# Mutating a minibinder against a TACK group endonuclease

The starting design was an 82-residue helical minibinder against an endonuclease from the TACK group, possibly a single domain of it. All structures and binding effects were computed, not measured.

Target: MVSEVVARRRNAFNVERRLVKLLSTNPENHVFRVPVSGVGEHFPDVFMVNNIEDRIVAFEVKVTSGKKVKIKGFQVSKLFRFLDAFKRYSKREAVLAVWFSSAQKWVFKRVDSLFSVDMVVTVEDESDWTPNVRLRGKA

Starting design: MLEVLFRALLASSQEVREAALAEYERYAATGEPPDPDALDPDVAEVAMLMYLVFLSLHGEDGDPRAEAAVFRELIEEARRRQ

Backbone model:
Amino acid sequence: MVSEVVARRRNAFNVERRLVKLLSTNPENHVFRVPVSGVGEHFPDVFMVNNIEDRIVAFEVKVTSGKKVKIKGFQVSKLFRFLDAFKRYSKREAVLAVWFSSAQKWVFKRVDSLFSVDMVVTVEDESDWTPNVRLRGKA
Amino acid sequence: MLEVLFRALLASSQEVREAALAEYERYAATGEPPDPDALDPDVAEVAMLMYLVFLSLHGEDGDPRAEAAVFRELIEEARRRQ
Repeated sequence: MVSEVVARRRNAFNVERRLVKLLSTNPENHVFRVPVSGVGEHFPDVFMVNNIEDRIVAFEVKVTSGKKVKIKGFQVSKLFRFLDAFKRYSKREAVLAVWFSSAQKWVFKRVDSLFSVDMVVTVEDESDWTPNVRLRGKA
Repeated sequence: MLEVLFRALLASSQEVREAALAEYERYAATGEPPDPDALDPDVAEVAMLMYLVFLSLHGEDGDPRAEAAVFRELIEEARRRQ
């Protein structure tokens, strides 16, 4: 019997894979899950590279069946330490991606800096970061 | 990021180390990045770290073969310390 811990971890990976699939619809985006858990707390859940725009994006992924989620600032500030290793890219972004499973909706919030404050993200929020594949549609 | 990779190598079996390097070398030969969902979880972690080290140093337009020798040397060092 699969334990509840294993089942919940499998479900979290499915949401991460959903994000990878969404972002990968633009072929200029190279997107993958980052399955690094045993060596540090500074790794994103999902990472995206776009060499055309000289851009990388590190994602923290949250899932809820409710209508809102509260995020502590420290949960996403770790992404900036990770992004510091990639200074050769001129655009380095940290993004919170929230999947509202009941509404079947993504909300994307840009995380501005190391001084991120606690956030509440609701299913009614407008995204302030566009996940969009149209970054590549002109090729 | 090399330091993080070396810590992961020290925490891994030699079998995992070799499998991860083989996956990185496949990436170097084909241009297809590692797919963590197609790999054993322990191997995926190390292989993705190798890929991330490459990206941090060179970006995707670099030559991934250049780092394969470095990763082999790190594996040898990790083996000696066990």

The binder's helix 3 lay across the target's Phe32, Phe43, Phe47, Phe82 and Phe86, with Met1 and Val4 alongside. In flanking loops, binder Asp37 formed salt bridges with target Arg17 and Arg33, and binder Glu60 hydrogen-bonded to target His30 and Asn51.

Each candidate was a mutated copy of the best design so far, the baseline.

## Glu45Ala and Ser56Ala

Glu45Ala with Ser56Ala, both in helix 3, outperformed the starting design in silico and became the baseline. The pose shifted. Position 45 traded target Val36 and a hydrogen bond to the Ser37 backbone for packing on Phe43. Ala56 kept target Phe86 and exchanged Ala85 for Arg88 and Tyr89. Shedding polar groups near aromatic rings may have helped.

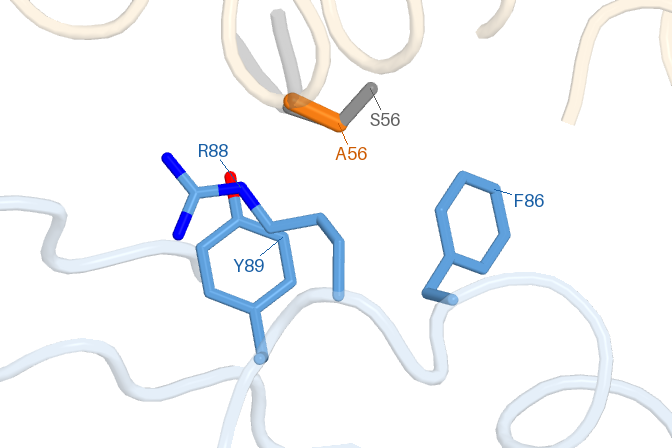
Ser56Ala near Phe86, Arg88 and Tyr89, with the old binder laid onto the new pose (old side chain gray, new orange, target residues blue). The close-ups each come from a single predicted structure, whose polar contacts are dashed; some don't hold up in repeat predictions, and the text doesn't count them.

## Gly59Asn

Gly59Asn, in the loop after helix 3, scored far below the baseline. The glycine had only grazed target Asn51, yet the candidate had no reliable pose. Perhaps this loop needed glycine's backbone freedom.

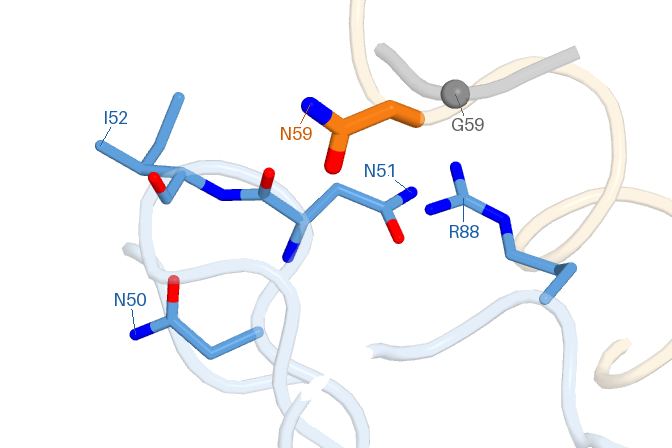
Gly59Asn laid onto the earlier pose, near target Asn50, Asn51, Ile52 and Arg88.

## Leu52Met and Glu60Pro

Leu52Met in helix 3, with Glu60Pro in the following loop, came out ahead in the prediction, and both were kept. As the pose shifted, flexible Met52 retained target Phe47 and Phe82, left Phe86 and reached Val34 and Phe43. Pro60 gave up hydrogen bonds to target His30 and Asn51, packing on Asn51 and Tyr89. Either mutation could explain the gain.

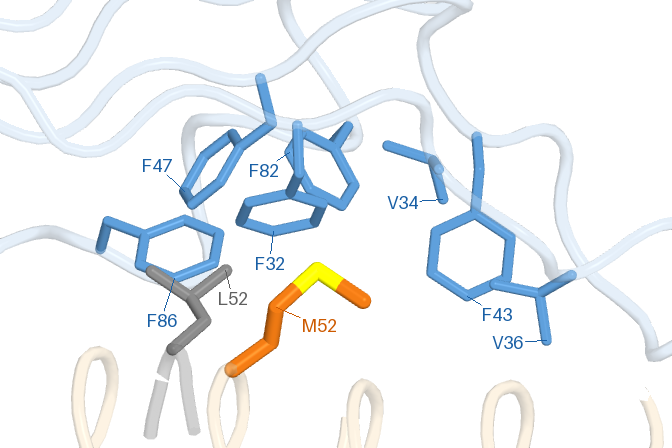
Leu52Met among target Val34, Phe43, Phe47 and Phe82.

## Tyr51Asp

Tyr51Asp in helix 3 was predicted to bind far worse. The tyrosine had rested on target Phe32, and no dependable pose remained. A short carboxylate was probably a poor partner for that ring.

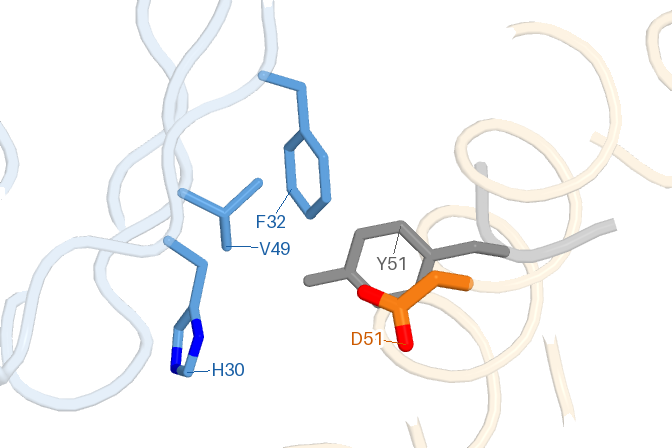
Tyr51Asp beside target His30, Phe32 and Val49.

## Leu57Glu and Glu67Gln

Leu57Glu in helix 3 and Glu67Gln in helix 4 scored about level with the baseline and were dropped. Position 57 still hydrogen-bonded to target Arg88 through its own backbone, which needs no particular side chain. Position 67 made no lasting contact in either form.

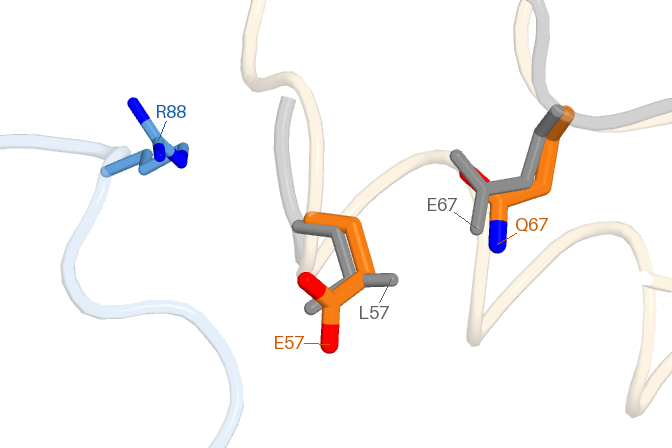
Leu57Glu and Glu67Gln, with target Arg88.

## Val4Trp and Gly59Glu

Val4Trp in helix 1, with the loop mutation Gly59Glu, underperformed heavily in silico. Trp4 packed on target His42, Phe43 and Phe82, where valine had only brushed Val39 and Phe43. Glu59 grazed target Arg88, and binder Pro60 lost target Tyr89. The earlier Gly59Asn result made losing glycine a plausible cause, though tryptophan's bulk may have contributed.

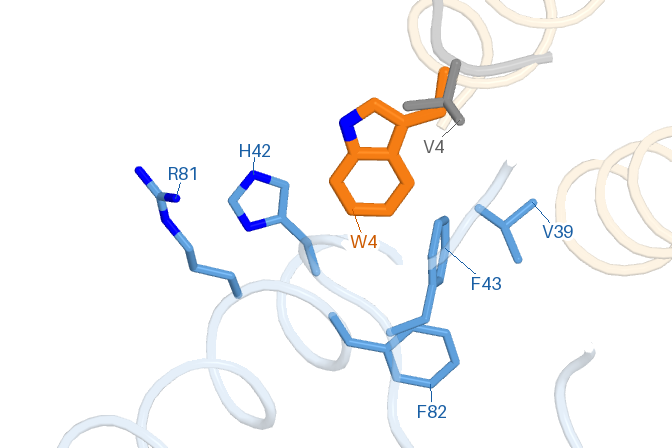
Val4Trp near target His42, Phe43 and Phe82.

## Met1Phe

Met1Phe, at the N-terminus, came out far behind in the prediction. Methionine had packed on target Phe86, and the ring added Phe43, Phe82 and Ala85. These richer contacts did not explain the loss.

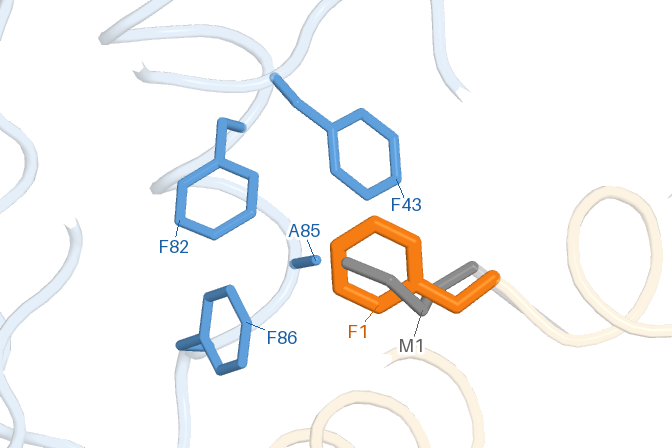
Met1Phe against target Phe43, Phe82, Ala85 and Phe86.

## Ala45Leu and Leu55Glu

Ala45Leu with Leu55Glu, both in helix 3, scored far below the baseline. No convincing pose emerged. Ala45 had only skimmed target Pro35, whereas Leu55 had covered Phe47, Val49 and Phe86. A charge on that hydrophobic patch was the likelier problem, but crowding at 45 remained possible.

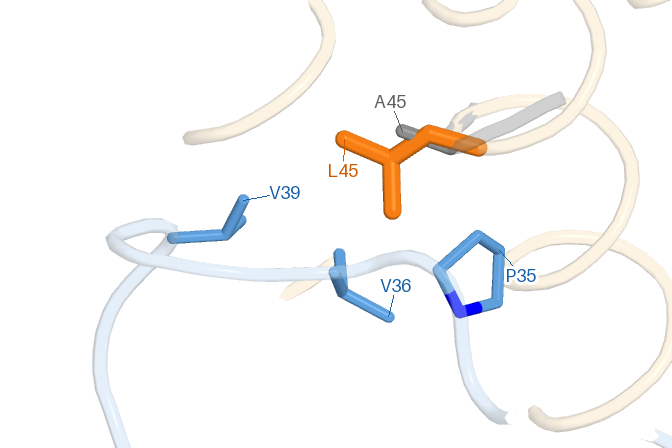
Ala45Leu laid onto the earlier pose, near target Pro35, Val36 and Val39.

## Met48Tyr

Met48Tyr in helix 3 roughly matched the baseline in silico and was not kept. Tyrosine preserved packing on target Phe32 and Pro35, added Arg33, Val34 and Phe47, and hydrogen-bonded to the Arg33 backbone. Losses elsewhere may have offset this: binder Met1 left target Phe86, and binder Leu55 left target Phe47.

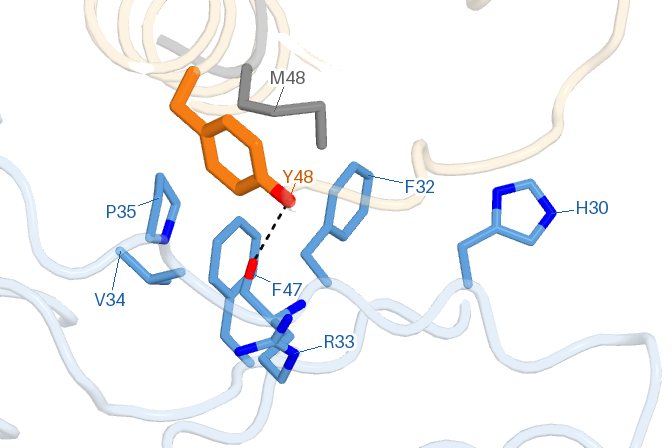
Met48Tyr beside target Phe32, Arg33, Val34, Pro35 and Phe47.

## Ala8Arg

Ala8Arg in helix 1 was predicted to bind better and joined the baseline. Alanine had made no stable contact, while arginine hydrogen-bonded to the backbone of target Ser37. Its length probably let it reach this loop at the interface edge. Binder Ala44 also gained target Pro35, although binder Leu55 lost target Phe47.

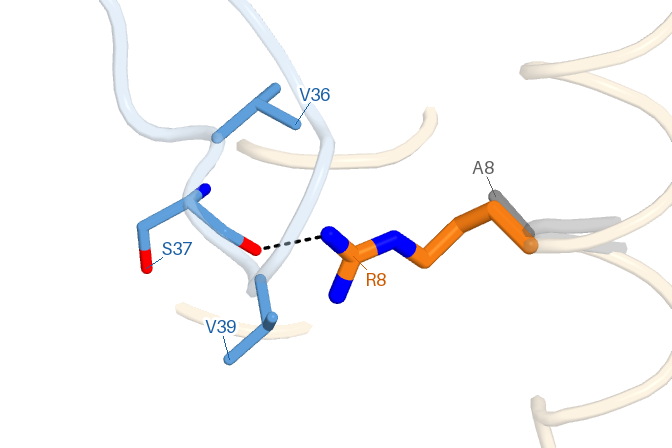
Ala8Arg near target Val36, Ser37 and Val39.

## Leu49Val and Pro60Ala

Leu49Val in helix 3 and the loop mutation Pro60Ala together underperformed in silico. The shorter valine hardly reached target Val36 and Phe43, where leucine had packed. Ala60 kept target Asn51 and Tyr89 but lost Asp54. Thinner packing at either site could have been responsible.

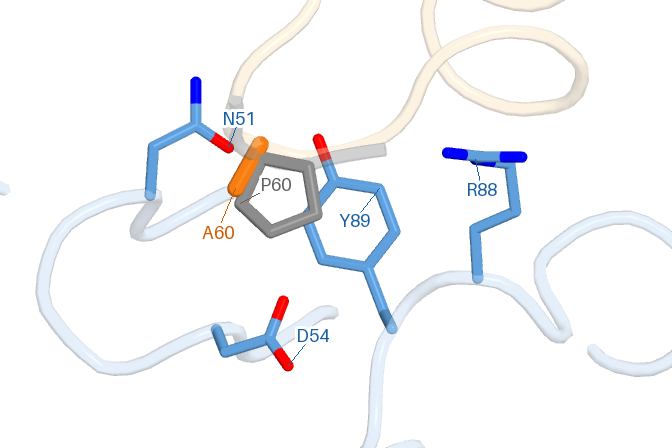
Pro60Ala near target Asn51, Asp54 and Tyr89.

## Pro36Ile and Leu57Thr

Pro36Ile, in the loop before helix 3, with Leu57Thr in that helix, scored below the baseline. Ile36 held target Pro35 but lost Phe32, while Thr57 retained the backbone bond to target Arg88. Binder Pro34 and Tyr51 lost hydrogen bonds to target His30, suggesting that the rigid proline had helped position this region.

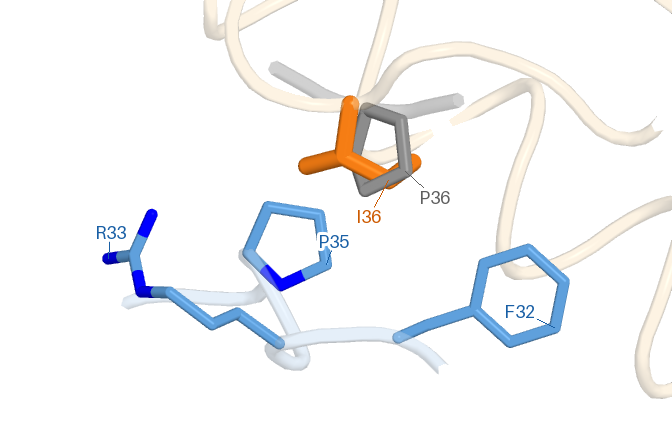
Pro36Ile beside target Phe32, Arg33 and Pro35.

## Tyr51Arg

Tyr51Arg in helix 3 came out behind in the prediction. Arginine still packed on target Phe32 but lost tyrosine's packing and hydrogen bond with His30. Its long aliphatic stem may explain why it cost less than aspartate.

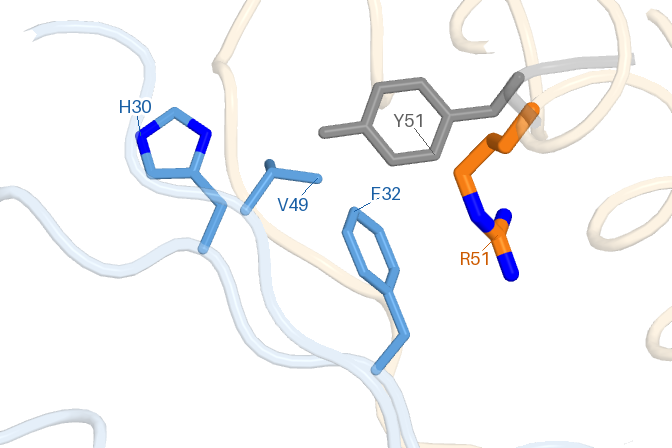
Tyr51Arg beside target His30, Phe32 and Val49.

## Tyr51Ile and Met52Ile

Tyr51Ile with Met52Ile, neighbours in helix 3, was predicted to bind about as well as the baseline, which stayed. Ile51 kept target Phe32 and lost His30, while Ile52 held target Phe43, Phe47 and Phe82 but lost Phe32. Hydrophobic character at 51 therefore seemed more important than the hydrogen bond, unless Ile52 compensated.

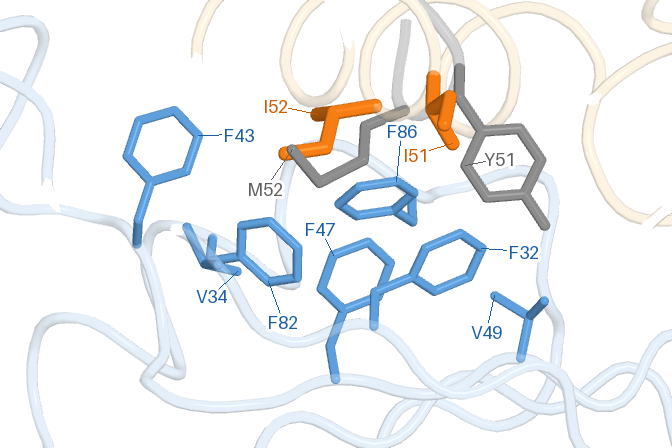
Tyr51Ile and Met52Ile near target Phe32, Phe43, Phe47 and Phe82.

## Leu55Tyr and Leu57Lys

Leu55Tyr and Leu57Lys in helix 3 were predicted to bind worse. Tyr55 added target Phe32 and Tyr89 to leucine's Val49 and Phe86, and Lys57 kept the backbone bond to target Arg88. The larger ring may have disturbed the fit, since binder Pro34 lost target His30 and binder Pro36 lost target Phe32.

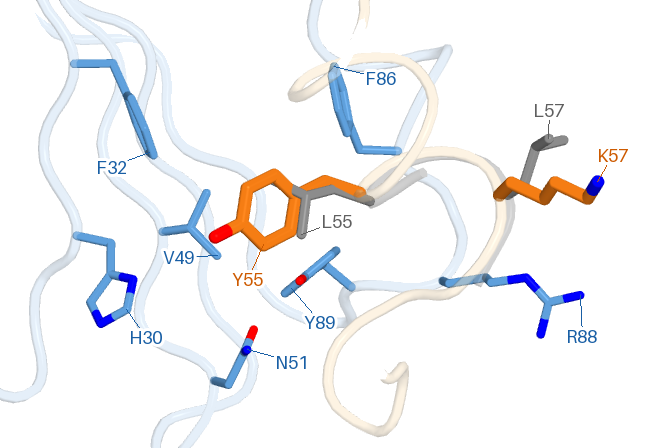
Leu55Tyr and Leu57Lys near target Phe32, Val49, Phe86, Arg88 and Tyr89.

## Pro36Ser and Leu49Ile

The loop mutation Pro36Ser, with Leu49Ile in helix 3, fell far behind in the prediction. Ser36 left target Phe32 and Pro35 and merely brushed Arg17 and Arg33. Ile49 lost target Val36 and Phe43, perhaps because its branch near the backbone limited its reach, as with valine. Either loss could have mattered.

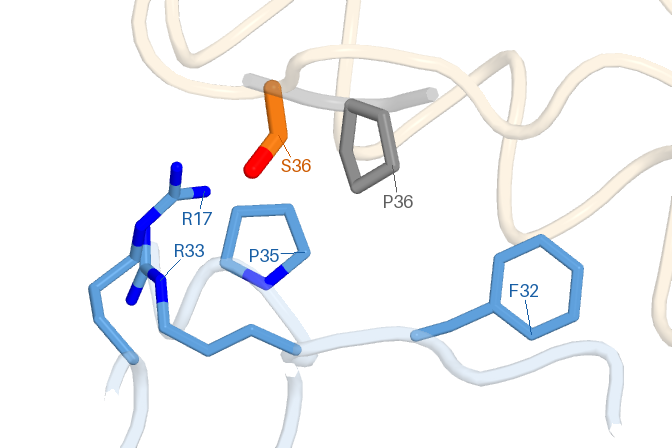
Pro36Ser near target Arg17, Phe32, Arg33 and Pro35.

## Met52Phe and Leu57His

Met52Phe with Leu57His, both in helix 3, scored below the baseline. Phe52 kept target Phe43, Phe47 and Phe82 and exchanged Phe32 for Val34 and Phe86. His57 preserved the backbone bond to target Arg88. Binder Pro34 and Tyr51 lost their hydrogen bonds to target His30, possibly because the stiff ring at 52 displaced the binder.

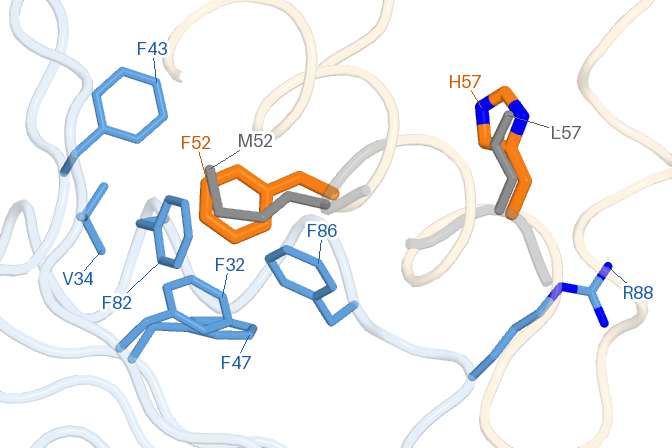
Met52Phe and Leu57His near target Phe43, Phe47, Phe82, Phe86 and Arg88.

## The final design

The best design carried Ala8Arg, Glu45Ala, Leu52Met, Ser56Ala and Glu60Pro. It far outperformed the starting design in silico, with a confidently predicted interface.

Final sequence: MLEVLFRRLLASSQEVREAALAEYERYAATGEPPDPDALDPDVAAVAMLMYMVFLALHGPDGDPRAEAAVFRELIEEARRRQ

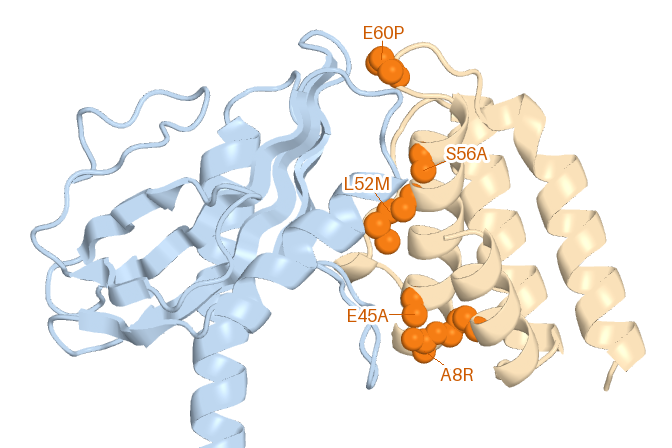
The final complex, with the target pale blue, the binder pale orange and the mutated side chains as orange spheres.

## What this target wants

The predictions favored a hydrophobic helix 3 over the target's phenylalanines: methionine or tyrosine at binder position 48, leucine at 49 and 55, tyrosine at 51 with methionine at 52 (or isoleucine at both), and alanine at 45 and 56. Around it, they favored Met1, Pro36, Gly59, Pro60 and an Arg8 reaching the target's Ser37 backbone. The final interface also included binder Asp37's salt bridges to target Arg17 and Arg33, never tested by mutation, and position 57's backbone bond to target Arg88.

They disfavored charge at 51 and replacing Gly59. On evidence from paired mutations only, they also disfavored glutamate at 55, valine or isoleucine at 49, and losing Pro36. Larger aromatics at 1, 4, 52 and 55 touched more of the target, yet every candidate carrying one was predicted to bind worse.